The target was the primate KHDC1-like protein.

Target sequence: MAVGTSALSKEPWWTLPENFHSPMVFHMEEDQEELIFGLDDTYLRCIELHSHTLIQLERCFTATGQTRVTVVGPPMAKQWLLLMFHCVGSQDSKCHARGLKMLERVRSQPLTNDDLVTSVSLPPYTGD

Starting minibinder sequence: MTEAAKEILRQHRANPYGPGIDYEEMARLYRGMTLEEYEDELSYLGRAIGFIEYVAEVSPEQRAENLALRHRMQAKVQALYDAARAA

Structure prediction before any mutation:
Amino acid sequence: MAVGTSALSKEPWWTLPENFHSPMVFHMEEDQEELIFGLDDTYLRCIELHSHTLIQLERCFTATGQTRVTVVGPPMAKQWLLLMFHCVGSQDSKCHARGLKMLERVRSQPLTNDDLVTSVSLPPYTGD
Amino acid sequence: MTEAAKEILRQHRANPYGPGIDYEEMARLYRGMTLEEYEDELSYLGRAIGFIEYVAEVSPEQRAENLALRHRMQAKVQALYDAARAA
């Protein structure tokens, strides 16, 4: 079975317990959270819906102002989001531009199987 | 729905088992939804239930309470959705 061609199943992803077994957990700076999710997390719902995931945001009320992010969903959906987060936070101008394009896409329309498959070869975001 | 209702919904969804959910307030909000909005909320609740079941770092009592609340919300949204589709 070609994993890269079947990123999304026919059934709703949340009916498969395995999609909850390996949550991605990391911390995000307040400025990056606002850039990605908008003021007061206005875009959280559409990003979740379009990326085929659920995203928990837990604000850390510390001097640093970081937010703990937990993502569950199909493996390739989680990896697509991680790549987008990494790229949006990159100081490399080409990576950053790619990240902003990915952000615009996921905010506006559901990711397709092809969207998820084409991004799978890039390294995952490590959280720091 | 109104901007106030959208904000309540956004806050509810920001943490899938967050404190302070008022079932009656959510039930009132649900009555004003479109068919697409019902489908979206059913998707969210299904995802949240799975998160609470398998991922949330809570006591067994907190897990049971949060699941019961989300199942109650899910039943309400499902009933409203089914009624709207039949109309």

All structures and binding outcomes described here were computed, not measured.

The first mutant of the binder carried p.Arg10Lys and p.Val55Phe, and its predicted affinity was far lower than that of the starting design, which remained the running best. Arg10 had hydrogen-bonded to the backbone of target Asp40, and Val55 had rested against target Phe20 and Pro23. A shorter lysine or a bulkier phenylalanine may have fitted poorly, but no reliable complex was obtained to show this.

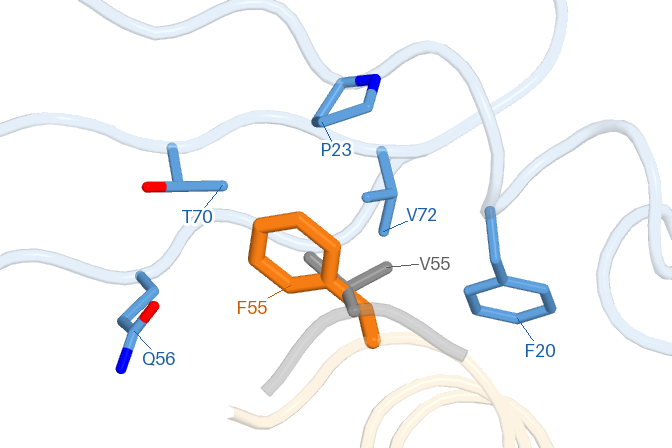
Binder p.Val55Phe near target Phe20 and Pro23, with the old side chain in gray, the new one in orange and target residues in blue. Here and below, any dashes link polar atoms that lie close in one sampled model; some don't hold up in repeat predictions, and the text doesn't count them.

With p.Glu41Tyr, p.Tyr54His and p.Val55Ala, the modelled interaction became much weaker. In helix 3, Tyr54 and Val55 had covered target Pro17, Phe20 and Pro23, whereas Glu41 had only grazed target Arg45. The mutant's placement was uncertain, but smaller side chains would plausibly cover less of that hydrophobic patch.

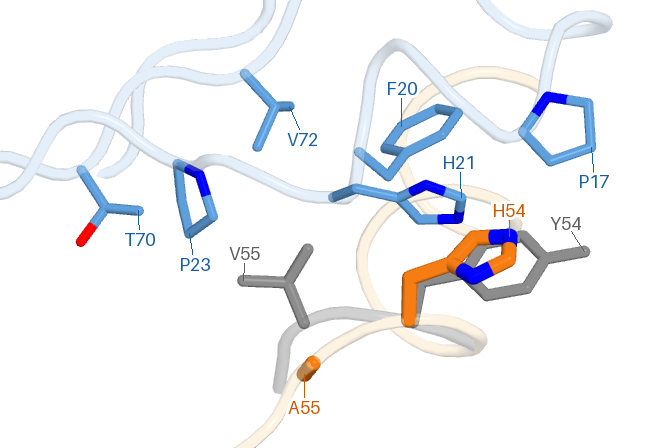
Binder p.Tyr54His and p.Val55Ala beside target Pro17, Phe20 and Pro23.

The combination of p.Asp40Glu, p.Phe51Gln and p.Tyr54His came out far behind in the prediction, with no dependable binding mode. Phe51, in helix 3, had lain against target Leu54, Gln56, Thr70 and Val72. Polar glutamine was probably a poor replacement for that ring, although its effect could not be separated from the other substitutions.

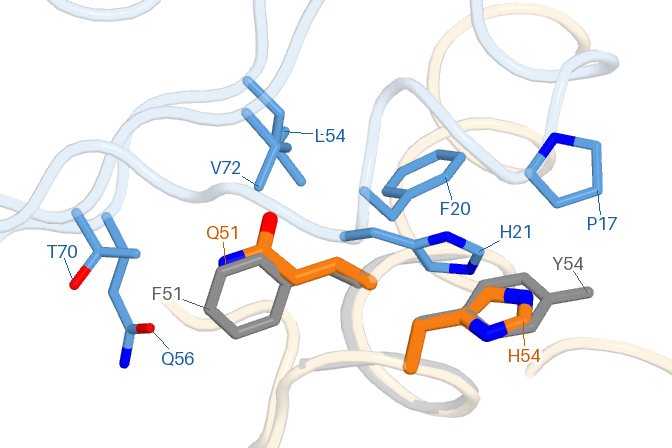
Binder p.Phe51Gln and p.Tyr54His with target Pro17, Phe20, Leu54 and Val72.

Predicted affinity was essentially unchanged by p.Arg10Phe, p.Pro16Leu and p.Glu41Leu, which were not retained. Phe10 gave up the hydrogen bond to target Asp40, loop residue Leu16 touched target Gln56 but no longer Leu54, and Leu41 made no lasting contact. The salt bridge to target Glu48 passed from binder Arg47 to Arg13, so losses and gains may have balanced.

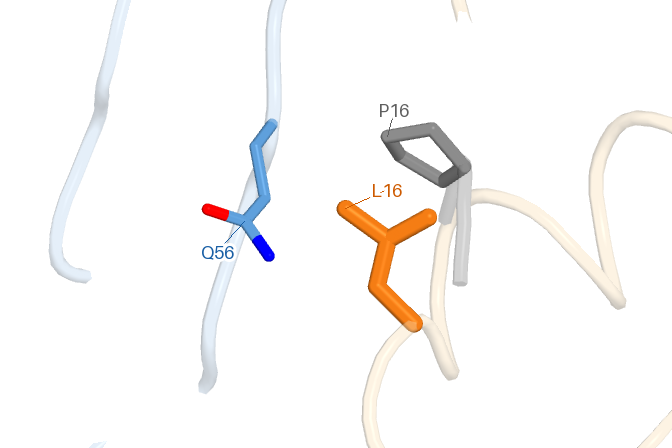
Binder p.Pro16Leu near target Gln56, with the old binder superposed on the new pose.

A mutant bearing p.Arg10Asn, p.Ala14Phe and p.Gly50Leu had much lower predicted affinity and could not be placed with confidence. Ala14 had lightly touched target Leu44 and Leu57, and Gly50 had skimmed target Phe20. Either site may have lacked room for a large side chain.

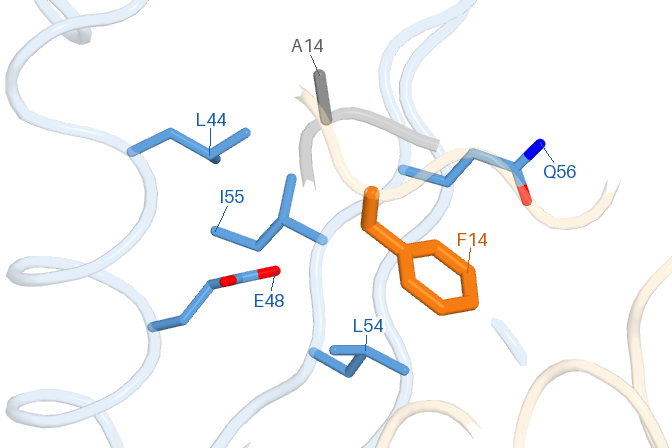
Binder p.Ala14Phe near target Leu44, Glu48 and Gln56.

Pairing p.Ser43Phe with p.Gly50Met greatly weakened the modelled interaction. The small original residues of helix 3 had faced target Trp14 and Phe20, respectively. Added bulk may have held the helix away from these rings, though the resulting geometry was too uncertain to confirm it.

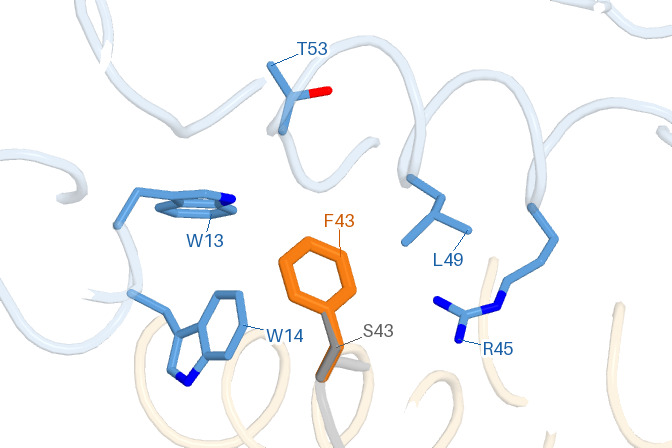
Binder p.Ser43Phe near target Trp13, Trp14 and Leu49, with the mutant superposed on the earlier pose.

The substitutions p.Gly32Lys, p.Asp40Met and p.Ala48Met came out far ahead in the prediction, and this mutant became the running best. Binder Asp40 had formed a backbone hydrogen bond with target Arg45, whereas Met40 lay against that residue. Met48 settled onto target Leu54 and Gln56, where alanine had scarcely reached Leu54, and Lys32 made no stable contact. Binder Arg13 also left the like-charged target Arg45 and formed salt bridges with target Glu33 and Asp41. Better nonpolar packing and less repulsion may explain the gain, but no substitution was tested alone.

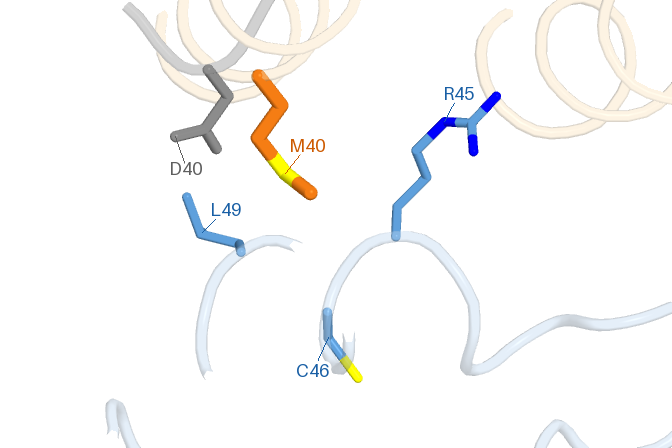
Binder p.Asp40Met with target Arg45, Cys46 and Leu49.

Adding p.Leu9Gln and p.Ala14Pro raised predicted affinity, and both were carried into the new running best. Gln9, in helix 1, kept leucine's contact with target Arg45 but not with Asp41, while position 14 still had no steady partner. Elsewhere, Met40 gained contact with target Leu49, Ser43 with target Trp14, and Glu57 formed a salt bridge with target Arg68. The benefit may have been indirect, perhaps through proline stiffening the loop.

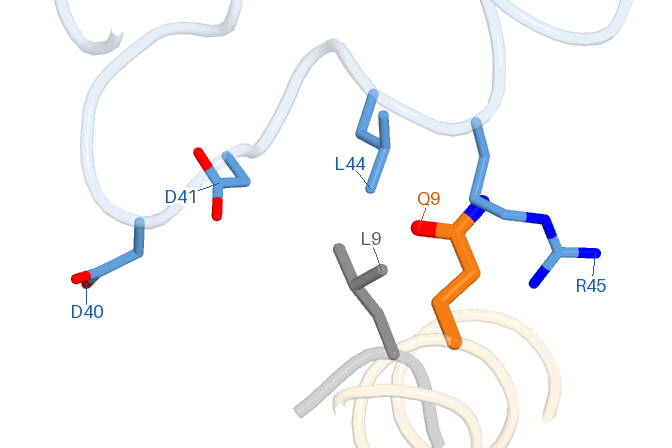
Binder p.Leu9Gln beside target Asp41 and Arg45.

The modelled interaction was far weaker with p.Tyr44Gln, p.Phe51Asn and p.Tyr54Met. The binder adopted a different orientation: position 44 moved from target Arg45 and Leu54 to Pro12 and Thr15, and Asn51 hydrogen-bonded to the backbone of target Trp14. Met54 only brushed target His21. The aromatic side chains had probably helped fix the position of helix 3.

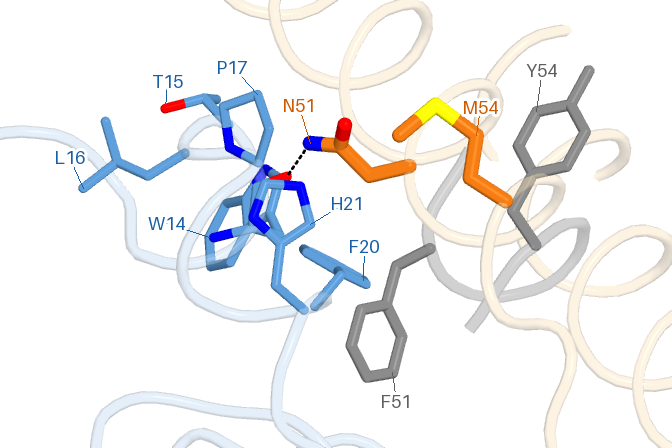
Binder p.Phe51Asn and p.Tyr54Met near target Trp14, Phe20 and His21, with the old binder superposed on the new pose.

Introducing p.Arg13Glu and p.Phe51Asp lowered predicted affinity sharply and left no credible complex. Arg13 had hydrogen-bonded to the backbone of target Asp40, an acidic neighbourhood likely to repel glutamate. Aspartate at position 51 would also bring a charge against nonpolar target Leu54 and Val72.

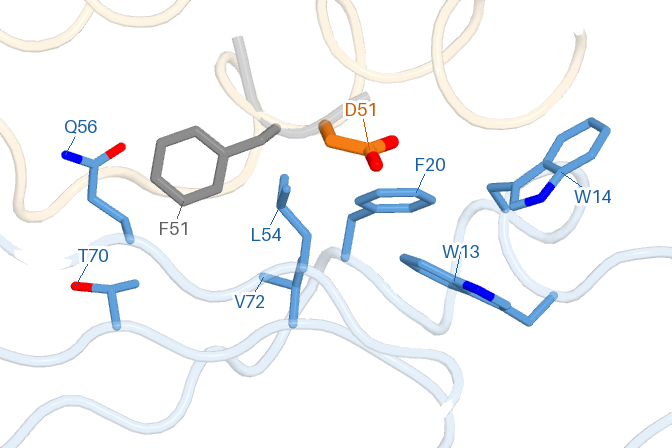
Binder p.Phe51Asp with target Leu54, Gln56, Thr70 and Val72.

The mutant with p.His12Phe, p.Tyr17Trp and p.Arg47Pro fell behind the running best in the prediction. Pro47 still met target Trp13, Trp14 and Leu54, but lacked arginine's hydrogen bond to the backbone of target Thr53 and may have strained helix 3. Trp17 lay on target Gln56 instead of Glu58, and Phe12 made no persistent contact.

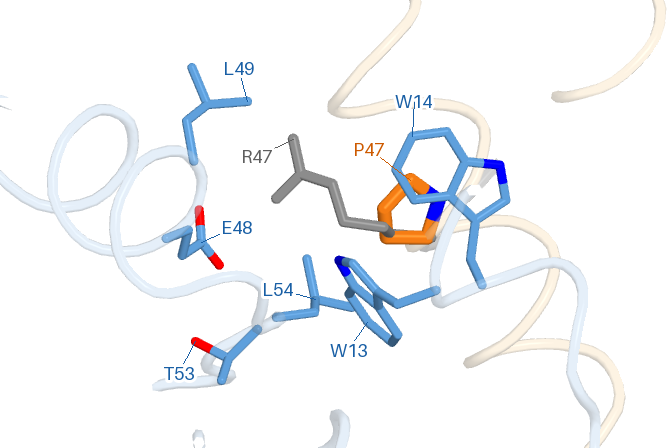
Binder p.Arg47Pro among target Trp13, Trp14, Thr53 and Leu54.

Together, p.Tyr17Gln, p.Tyr44Phe and p.Arg47Asn made the modelled interaction much weaker. The binder shifted, with Gln17 losing target Glu58 and Phe44 losing target Leu54. Of arginine's partners, Asn47 retained only target Trp14, suggesting that asparagine could not replace its long, partly nonpolar side chain.

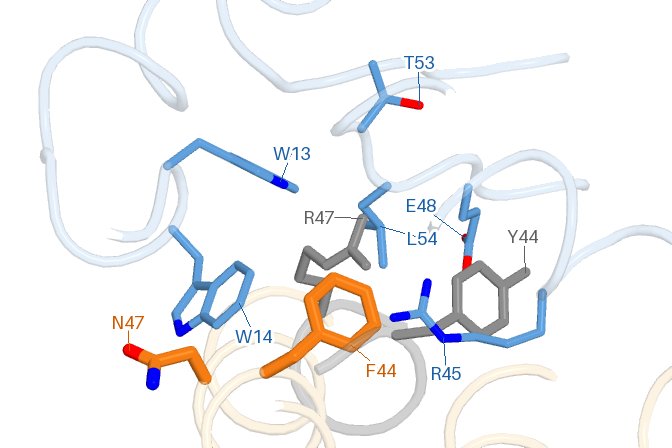
Binder p.Arg47Asn and p.Tyr44Phe near target Trp14, Arg45 and Leu54, with the old binder superposed on the new pose.

Predicted affinity was lower after p.Gln9Leu, p.Asn15Ile and p.Phe51Tyr. Leu9 still touched target Arg45, but the backbone hydrogen bond from position 15 to target Gln56 disappeared. Tyr51 kept target Leu54 and Gln56 while losing Thr70 and Val72, possibly because its hydroxyl was hard to accommodate there.

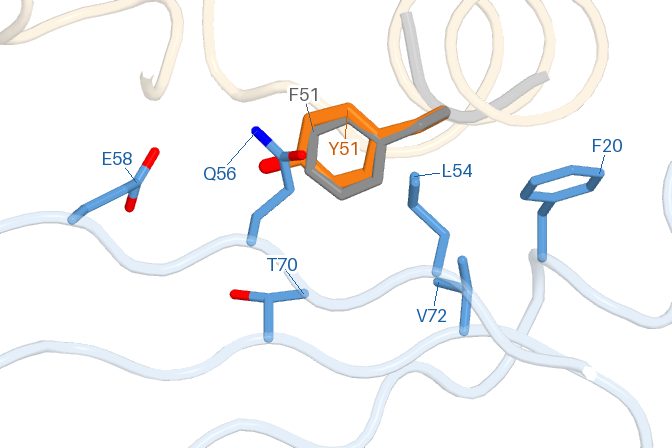
Binder p.Phe51Tyr beside target Leu54, Gln56, Thr70 and Val72.

Combining p.Asn15Met, p.Arg47Lys and p.Val55Tyr weakened the modelled interaction. Lys47 reproduced arginine's contacts, so the cause may have lain elsewhere. Met15 lost the hydrogen bond to target Gln56, Tyr55 kept target Pro23 but not Phe20, and the salt bridge from binder Glu57 to target Arg68 broke.

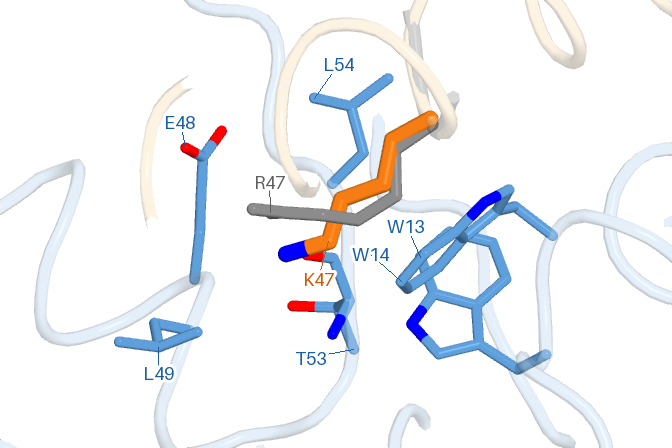
Binder p.Arg47Lys with target Trp13, Trp14, Thr53 and Leu54.

The prediction put p.Tyr17Phe with p.Gly50Phe far behind the running best. Phe17 lost tyrosine's contact with target Glu58. Phe50 reached target Trp14, Thr15 and Phe20, but binder Met40, Ser43 and Tyr44 parted from target Leu49, Trp14 and Leu54, respectively. The new ring may have acted as a wedge beneath helix 3.

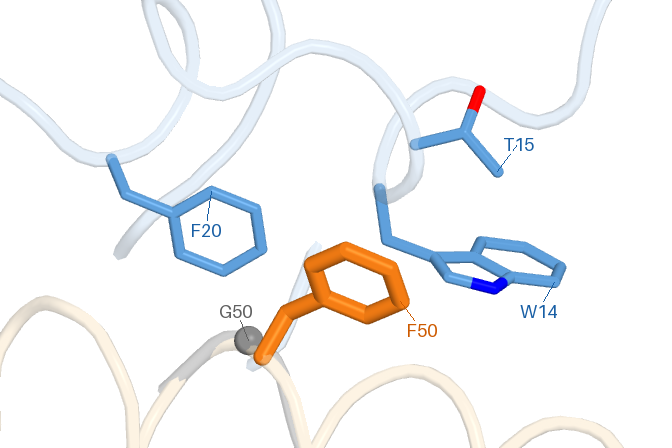
Binder p.Gly50Phe near target Trp14, Thr15 and Phe20.

For p.Gly46Ile with p.Gly50Trp, predicted affinity was far lower. Where the glycines had hardly touched the target, Ile46 met target Trp14, and Trp50 met target Trp14, Thr15 and Phe20. The same contacts of binder Met40, Ser43 and Tyr44 were lost, again suggesting that added bulk displaced the preceding turns of the helix.

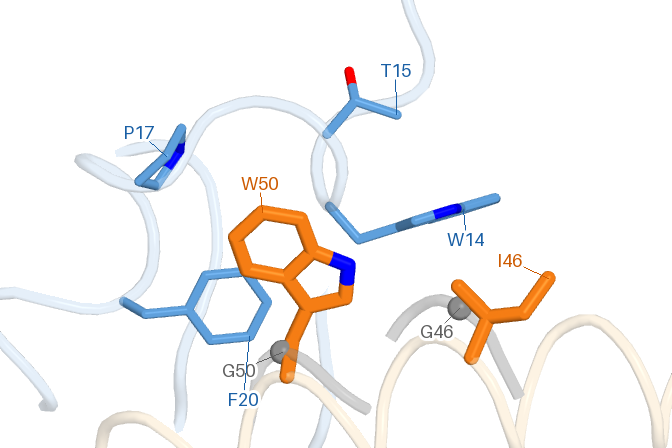
Binder p.Gly50Trp and p.Gly46Ile with target Trp14, Thr15 and Phe20.

The substitutions p.Asn15Gly, p.Ser43Tyr and p.Tyr44Ala left the modelled interaction about as strong as before and were not adopted. Ala44 gave up target Arg45 and Leu54, while Tyr43 kept target Trp14 and added Leu49. Gly15 lost the hydrogen bond to target Gln56, but the backbones of binder Arg13 and Pro14 bonded to it instead. These exchanges may have cancelled out.

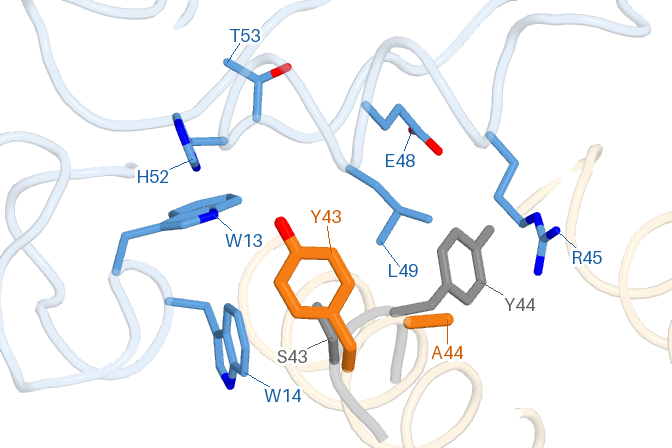
Binder p.Ser43Tyr and p.Tyr44Ala near target Trp14, Arg45 and Leu49.

The best design overall carried p.Leu9Gln, p.Ala14Pro, p.Gly32Lys, p.Asp40Met and p.Ala48Met. Its interface was modelled with confidence, and its predicted affinity was far higher than that of the starting design.

Final minibinder sequence: MTEAAKEIQRQHRPNPYGPGIDYEEMARLYRKMTLEEYEMELSYLGRMIGFIEYVAEVSPEQRAENLALRHRMQAKVQALYDAARAA

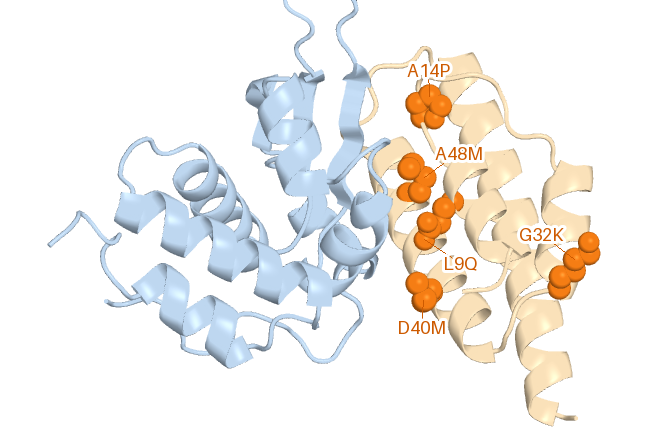
The whole final complex, with the target in pale blue, the binder in pale orange and side chains that differ from the start as orange spheres.

The predictions favored a closely seated helix 3, although the role of each position was inferred from combined substitutions. This helix presented Phe51 to target Leu54, Gln56, Thr70 and Val72, and aromatic Tyr54 with compact Val55 to target Pro17, Phe20 and Pro23. A long hydrogen-bond donor at binder position 47 suited target Trp13, Trp14 and the Thr53 backbone, and methionines at binder positions 40 and 48 accompanied the largest gain. Around this core, binder Arg13 and Asn15 hydrogen-bonded to target Asp40 and Gln56, and acidic Glu57 paired with target Arg68. Binder positions 43 and 44 tolerated a joint change in size. The predictions disfavored mutants with polar or charged replacements for Phe51, smaller residues at 54, aromatic residues at 55, proline or asparagine at 47, or a bulky side chain in place of Gly50, even when it made new contacts.